This site on the MmgE/PrpD family protein from a Deltaproteobacteria bacterium poses a mixed chemical problem: a binder has to cover a largely nonpolar helical surface while accommodating the charged side chains around it.

Target sequence: MPDVLHVPPHTEGLTEDQVGDIGLMGLCAFAAGDNVMTGLCARALNPNITTSQRDWARVMLLAALDHLRSSPPPAPTITAKITARGPRSTVPNNAGAVDATVYVDGRHVGDCTLLPRQYDGRLDVWGELDHWADDSLRTALDAGTLSADDVVEAVIAADR

The starting design is a helical minibinder of 81 residues: SWREALRRILREIGEKLLELSGGTVREQYYALRRLIERRLSEVDDEEEAEAIRRELREILAEAAESGDGDFADVFYIFIRD

The two are predicted to dock like this:
């Protein structure tokens, strides 16, 4: 019966940044169900295989990480949190009105109020931009870093 | 104090992964990298920020090395209240 010792990950030969990147990549690959990438990350750190086997996995992973770093950044993540509804909202005479805070990659960019459309009740923007978005959110929208559609979808997801 | 910040970062990583469920490895990698760097930049004490960064590397490396079988166990130990 093989005697397998429980030892920490084998990080010798990697910089601290490379260890962190491989660890983060492994977590993301596991969450995404990418078994090939999950296995490569595990092999690159495995203390119970040969140096040659680890080095092969490391070459593949570091090339993949270099490719990711040289690619255009992915689209930012837009989220929202509901702060008030109906009578407690900025538009108290509309029972379906929703006040929300909007975030880009976790940073608060501004606040908005959305109203339900009359014909189907779906939350949407209304009137001119300054009617539904505060100054800070308008600045982000004018800069093109997010769209009104992104805001609407984020608020609808949070309202659910 | 810095251990509490580390636990919060681990909790936020888990929450972000759930939010991005079904996303690509690339999408999740960039989202989490941005989250981690932002939280570390908010730590005033550089020695505490470095301690958090070092411990986070160790946790992620240990989870990644364990593969599918032990991944959740390692991660849950550090996000438990």
């Amino acid at each position: 019966m093989p005697d397998v010792l429980h030892v920490p990950p084998h990080t010798e030969g990697l910089t601290e940044d490379q260890v962190g990147d491989i660890g983060l990549m492994g977590l993301c690959a596991f969450a995404a169900g990418d078994n090939v990438m999950t296995g490569l990350c595990a092999r690159a750190l495995n203390p119970n295989i040969t140096t040659s086997q680890r080095d092969w996995a490391r070459v593949m992973l570091l090339a993949a990480l270099d490719h990711l770093r040289s690619s255009p950044p992915p689209a930012p993540t837009i989220t929202a949190k509901i702060t008030a509804r109906g009578p407690r909202s900025t538009v108290p005479n509309n029972a379906g009105a929703v006040d929300a805070t909007v975030y880009v990659d976790g940073r608060h960019v501004g606040d908005c109020t959305l109203l339900p459309r009359q014909y189907d009740g779906r939350l949407d923007v209304w009137g001119e931009l300054d009617h539904w978005a505060d100054d800070s959110l308008r600045t982000a929208l004018d800069a093109g870093t997010l769209s009104a559609d992104d805001v609407v979808e984020a608020v609808i997801a949070a309202d659910r | 104090s810095w251990r509490e910040a580390l636990r919060r970062i681990l909790r936020e990583i888990g929450e972000k992964l759930l939010e991005l469920s079904g996303g690509t490895v690339r999408e999740q990698y960039y989202a989490l990298r941005r989250l981690i760097e932002r939280r570390l930049s908010e730590v005033d004490d550089e020695e505490e920020a470095e301690a958090i960064r070092r411990e986070l590397r160790e946790i992620l490396a240990e989870a990644a090395e364990s593969g599918d079988g032990d991944f959740a166990d390692v991660f849950y130990i550090f996000i438990r209240d």

All structures and outcomes here are model predictions, and none comes from an experiment.

## Candidate 1

The binder replacements are glutamate 19 to threonine, tyrosine 30 to glutamate and glutamate 65 to tryptophan. Glu19 has no steady contact, Tyr30 hydrogen-bonds to target Leu68, and Glu65 lies against target Pro9 and Leu45 through Pro47. Predicted binding is unchanged, and the starting design stays. Trp65 adds a hydrogen bond to the target's Val7 backbone, perhaps offsetting the one lost with Tyr30.

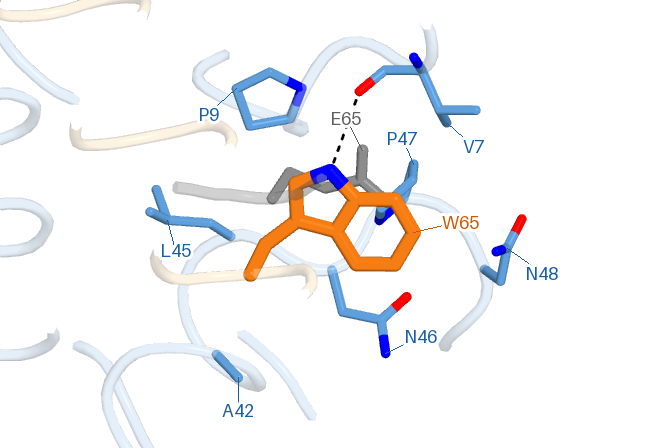
Glutamate 65 (gray) to tryptophan (orange), with target residues including Val7, Pro9 and Leu45 (blue). Throughout, dashed lines are the polar contacts of just the one model drawn; some don't hold up in repeat predictions, and the text doesn't count them.

## Candidate 2

This candidate changes glutamate 65 to alanine, beside target Pro9, and alanine 72 to tyrosine, at a position without steady contact. Predicted affinity increases, making this the best design so far. Ala65 keeps target Pro9 and Leu45, while Tyr72 reaches target Phe30. The aromatic pairing may help, though neither replacement is tested alone.

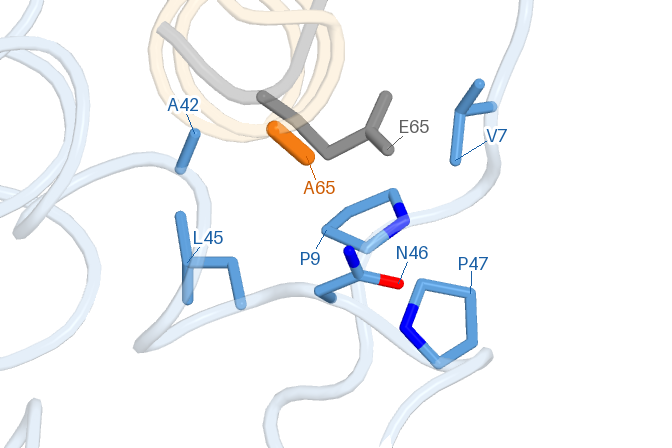
Glutamate 65 to alanine, near target Pro9 and Leu45.

## Candidate 3

Valine 25 to isoleucine accompanies leucine 60 to glutamine. Val25 touches target Met25, Cys28, Ala29 and Asp34; Leu60 covers target Gly23, Leu24 and Leu27. The pair is predicted to diminish binding and is dropped. Ile25 adds target Met37, but Gln60 loses target Leu24. A polar amide probably suits this nonpolar patch poorly.

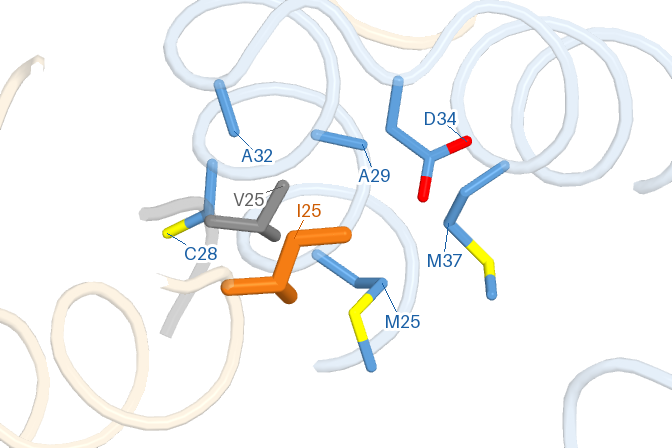
Valine 25 to isoleucine, near target Met25, Ala29 and Met37.

## Candidate 4

Next come arginine 39 to tyrosine and alanine 61 to tryptophan. Arg39 has no steady partner, and Ala61 rests on target Pro9. The replacements are predicted to be severely damaging. No reliable pose emerges, so crowding by the large indole ring is only a guess.

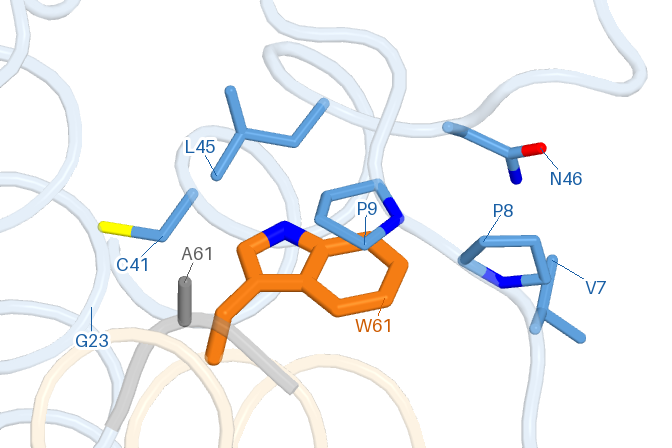
Alanine 61 to tryptophan, near target Pro9, Cys41 and Leu45.

## Candidate 5

The replacements are arginine 38 to proline, glutamate 62 to arginine and tyrosine 72 to methionine. Arg38 lacks steady contact, Glu62 meets target His6 and Pro9, and Tyr72 meets target Phe30. The set is predicted to be tolerated but is not kept. Arg62 touches target Val4 and Pro9, and Met72 still covers target Phe30, plausibly standing in for the ring.

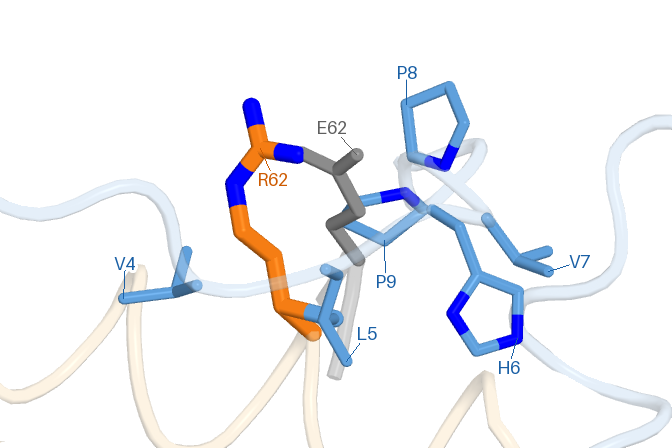
Glutamate 62 to arginine, near target Val4, His6 and Pro9.

## Candidate 6

Glutamine 28 to isoleucine comes with alanine 31 to valine. Of the two, only Gln28 touches the target, at Cys28. The pair is predicted to stabilize the complex and is carried forward. Ile28 spans target Cys28, Ala31 and Ala32, and binder Gly22 gains a backbone hydrogen bond to target Ala31. Since Val31 makes no steady contact, nonpolar packing by Ile28 is the likelier, though unproven, explanation.

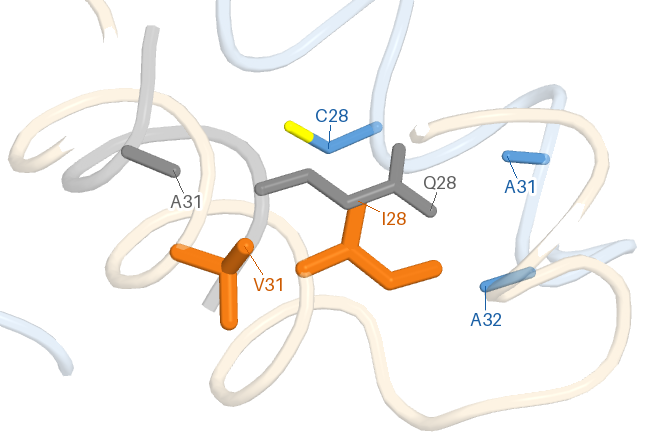
Glutamine 28 to isoleucine and alanine 31 to valine, with target Cys28, Ala31 and Ala32.

## Candidate 7

Glycine 14 to leucine and glutamate 58 to arginine alter positions with no lasting target contact. Predicted affinity holds level, and neither is adopted. The new side chains also stay clear of the target, which probably explains the result.

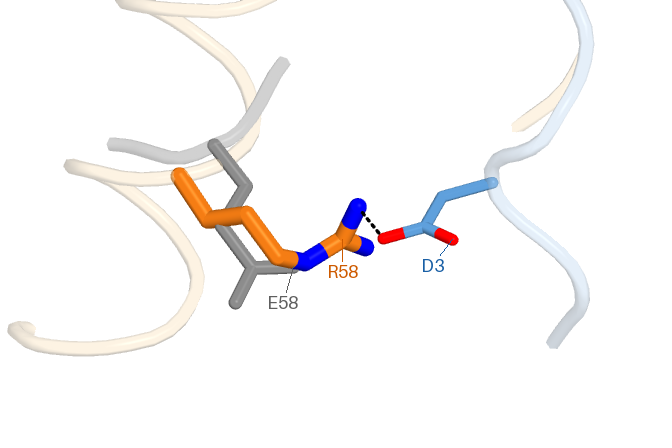
Glutamate 58 to arginine, with target Asp3.

## Candidate 8

This candidate combines serine 21 to alanine, serine 66 to glutamine and isoleucine 77 to glutamate. Only Ser21 reaches the target, grazing Ala31. Predicted binding is essentially unchanged, so candidate 6 stands. Gln66 hydrogen-bonds to the target's Val7 backbone, perhaps merely replacing a bond to water.

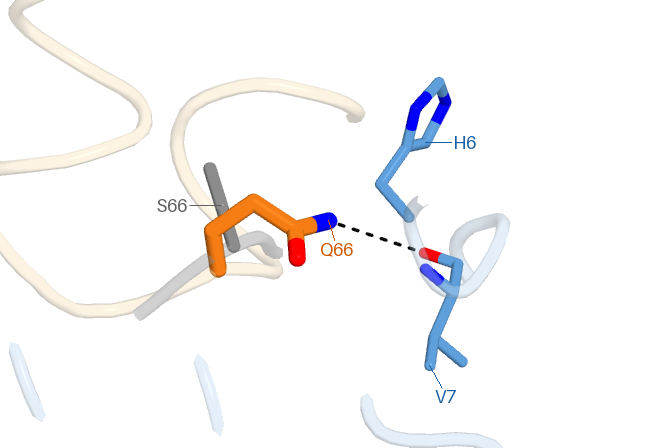
Serine 66 to glutamine, near target His6 and Val7.

## Candidate 9

The replacements are valine 25 to alanine, glycine 69 to alanine and phenylalanine 71 to serine. Val25 touches target Met25, Ala29 and Asp34, Gly69 brushes target Phe30, and Phe71 covers target Leu27 and Phe30. Together they are predicted to boost binding, giving a new best design so far.

Ala25 keeps only target Ala29, Ala69 meets target Phe30, and Ser71 leaves the interface. Binder Tyr72 gains target Leu27 and a hydrogen bond to the target's Gly26 backbone, while binder Gly22 and Arg26 lose hydrogen bonds. Smaller neighbors may let the tyrosine settle closer.

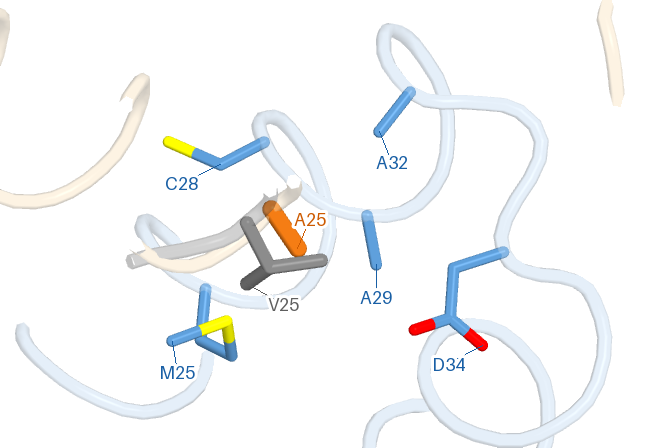
Valine 25 to alanine near target Met25 and Ala29, with the old binder laid onto the new pose.

## Candidate 10

Arginine 34 to glutamate joins leucine 60 to alanine and tyrosine 72 to lysine. Arg34 forms a salt bridge with target Asp150, Leu60 covers target Gly23, Leu24 and Leu27, and Tyr72 holds target Gly26, Leu27 and Phe30. Predicted affinity decreases. The pose shifts, the bridge disappears, Ala60 keeps only target Gly23, and Lys72 just skims target Phe30. Any of these losses could contribute.

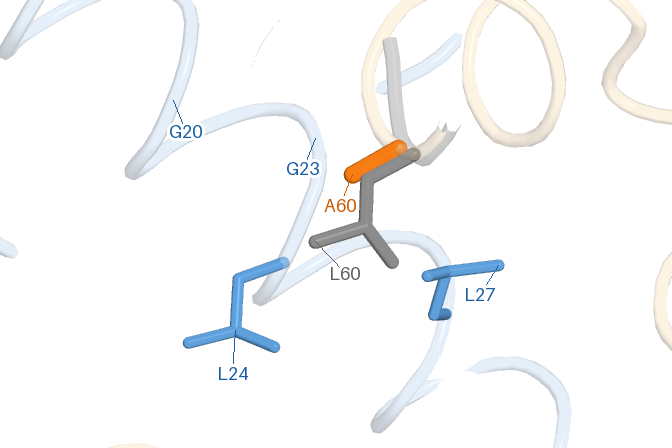
Leucine 60 to alanine, near target Gly23, Leu24 and Leu27.

## Candidate 11

Serine 21 to alanine and serine 66 to glutamine return, now on candidate 9. Ser21 has no steady partner, and Ser66 grazes target His6. The pair is predicted to be tolerated, without gain. Neither new residue engages the target, suggesting that both positions are peripheral.

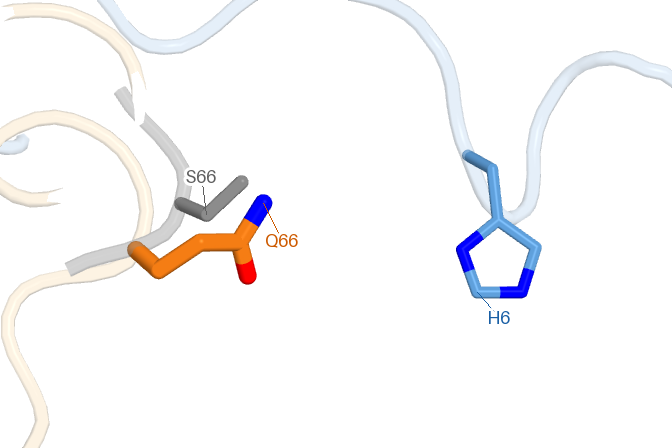
Serine 66 to glutamine, with target His6.

## Candidate 12

Here the replacements are alanine 25 to proline, tyrosine 30 to leucine and aspartate 70 to glycine. Ala25 touches target Ala29, Tyr30 engages target Leu68, Pro72 and Pro73, and Asp70 has no steady contact. Predicted binding stays about the same. Leu30 loses the tyrosine's contacts, while Pro25 adds target Ala32 and Asp34, possibly compensating.

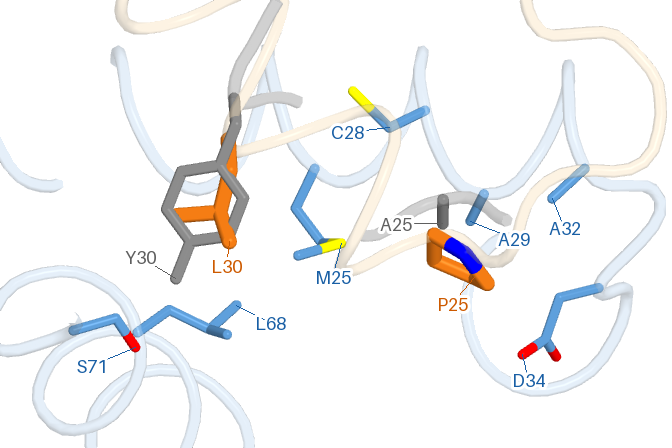
Alanine 25 to proline and tyrosine 30 to leucine, with target Ala29, Ala32 and Leu68.

## Candidate 13

Still on candidate 9, arginine 33 to alanine accompanies leucine 35 to tyrosine and tyrosine 72 to leucine. Arg33 lies against target Arg69, Leu35 brushes target Asp149, and Tyr72 holds target Gly26, Leu27 and Phe30. Predicted binding is sharply reduced. In a shifted pose, Leu72 retains only target Phe30, and binder Tyr30 releases target Leu68. These losses may outweigh any relief of repulsion between the arginines.

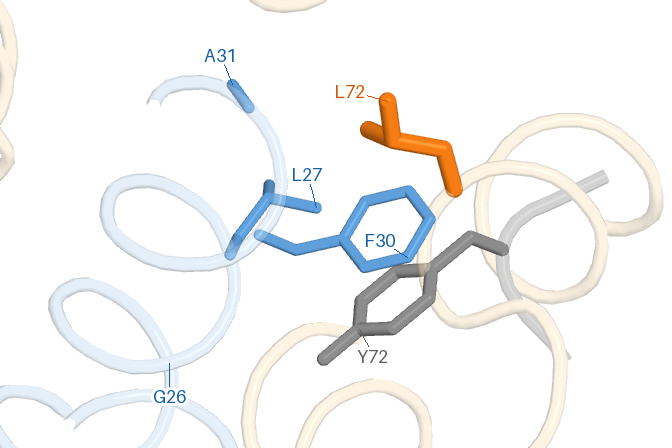
Tyrosine 72 to leucine, near target Gly26, Leu27 and Phe30.

## Candidate 14

Threonine 24 to valine is paired with glutamate 62 to arginine. Thr24, in a loop, lightly touches target Ala32, as Glu62 does target His6 and Pro9. The pair is predicted to destabilize the complex greatly, leaving no trustworthy pose. Arg62 is tolerated in candidate 5, so suspicion falls on Val24, although the backgrounds differ and the contacts offer no explanation.

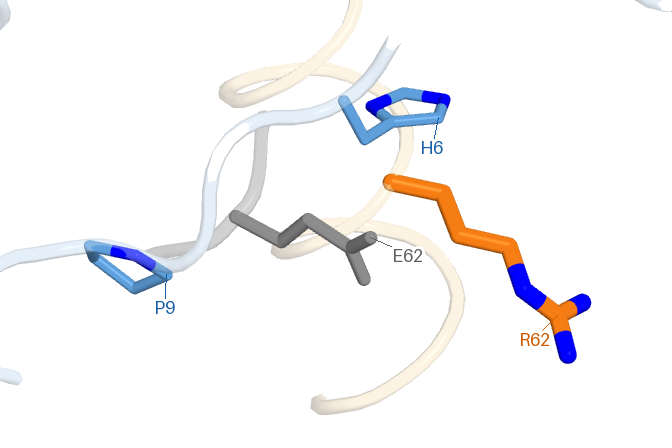
Glutamate 62 to arginine, laid onto the earlier pose beside target His6 and Pro9.

## Candidate 15

This candidate changes arginine 8 to alanine and arginine 38 to glutamate. Arg8 rests on target Tyr119; Arg38 pairs with target Asp150 and touches target Glu153. Predicted affinity hardly moves. Both positions lose their contacts, which therefore appear dispensable.

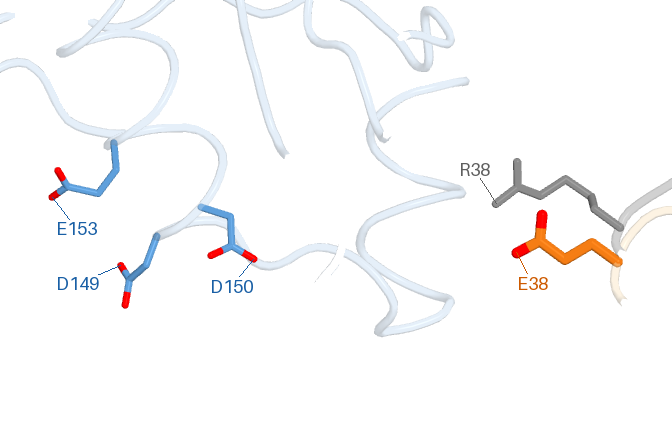
Arginine 38 to glutamate, with target Asp149, Asp150 and Glu153.

## Candidate 16

Arginine 34 to tyrosine comes with arginine 57 to leucine. Arg34 pairs with target Asp150, while Arg57 holds target Glu16 through a salt bridge and a backbone hydrogen bond. The combination is predicted to be highly damaging, and the binder cannot be placed with confidence. Lost charge pairing is a plausible cause, but the two arginines' roles cannot be separated.

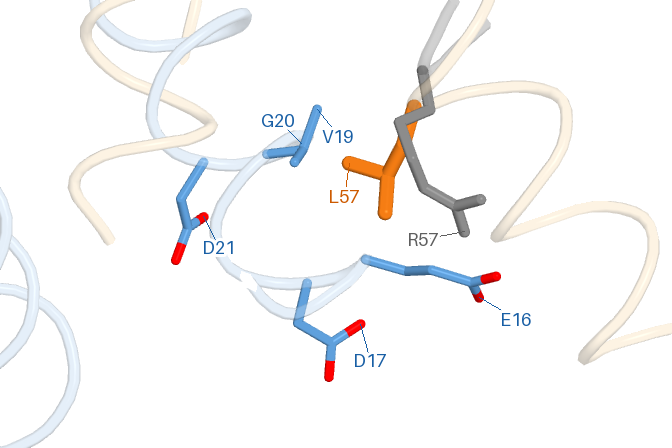
Arginine 57 to leucine, laid onto the earlier pose beside target Glu16 and Asp17.

## What the predictions favor

The best design overall is candidate 9, which carries the replacements from candidates 2, 6 and 9. Its interface is confidently modelled, and predicted binding is greatly improved over the start.

Final sequence: SWREALRRILREIGEKLLELSGGTAREIYYVLRRLIERRLSEVDDEEEAEAIRRELREILAEAAASGDADSYDVFYIFIRD

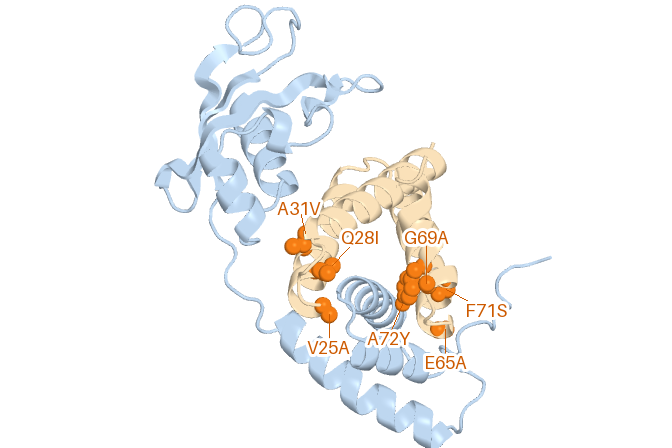
The final complex, with the target pale blue, the binder pale orange and side chains that differ from the start as orange spheres.

The predictions favor nonpolar coverage of the target helix from Gly23 to Ala32, though individual roles are inferred from grouped replacements. On the binder, this means isoleucine at 28, leucine at 60 and tyrosine at 72, whose ring packs while its hydroxyl can bond to the target backbone. Methionine at 72 is tolerated in a design that lacks that bond. Small residues suit binder positions 25, 61, 65, 69 and 71.

At the edges, the predictions favor keeping binder Arg57 and Arg34 opposite target Glu16 and Asp150, and Thr24 in its loop, whereas binder Arg8, Tyr30 and Arg38 appear replaceable. They argue against combinations that put a bulky residue at 61, a polar or very short one at 60, or lysine or leucine at 72.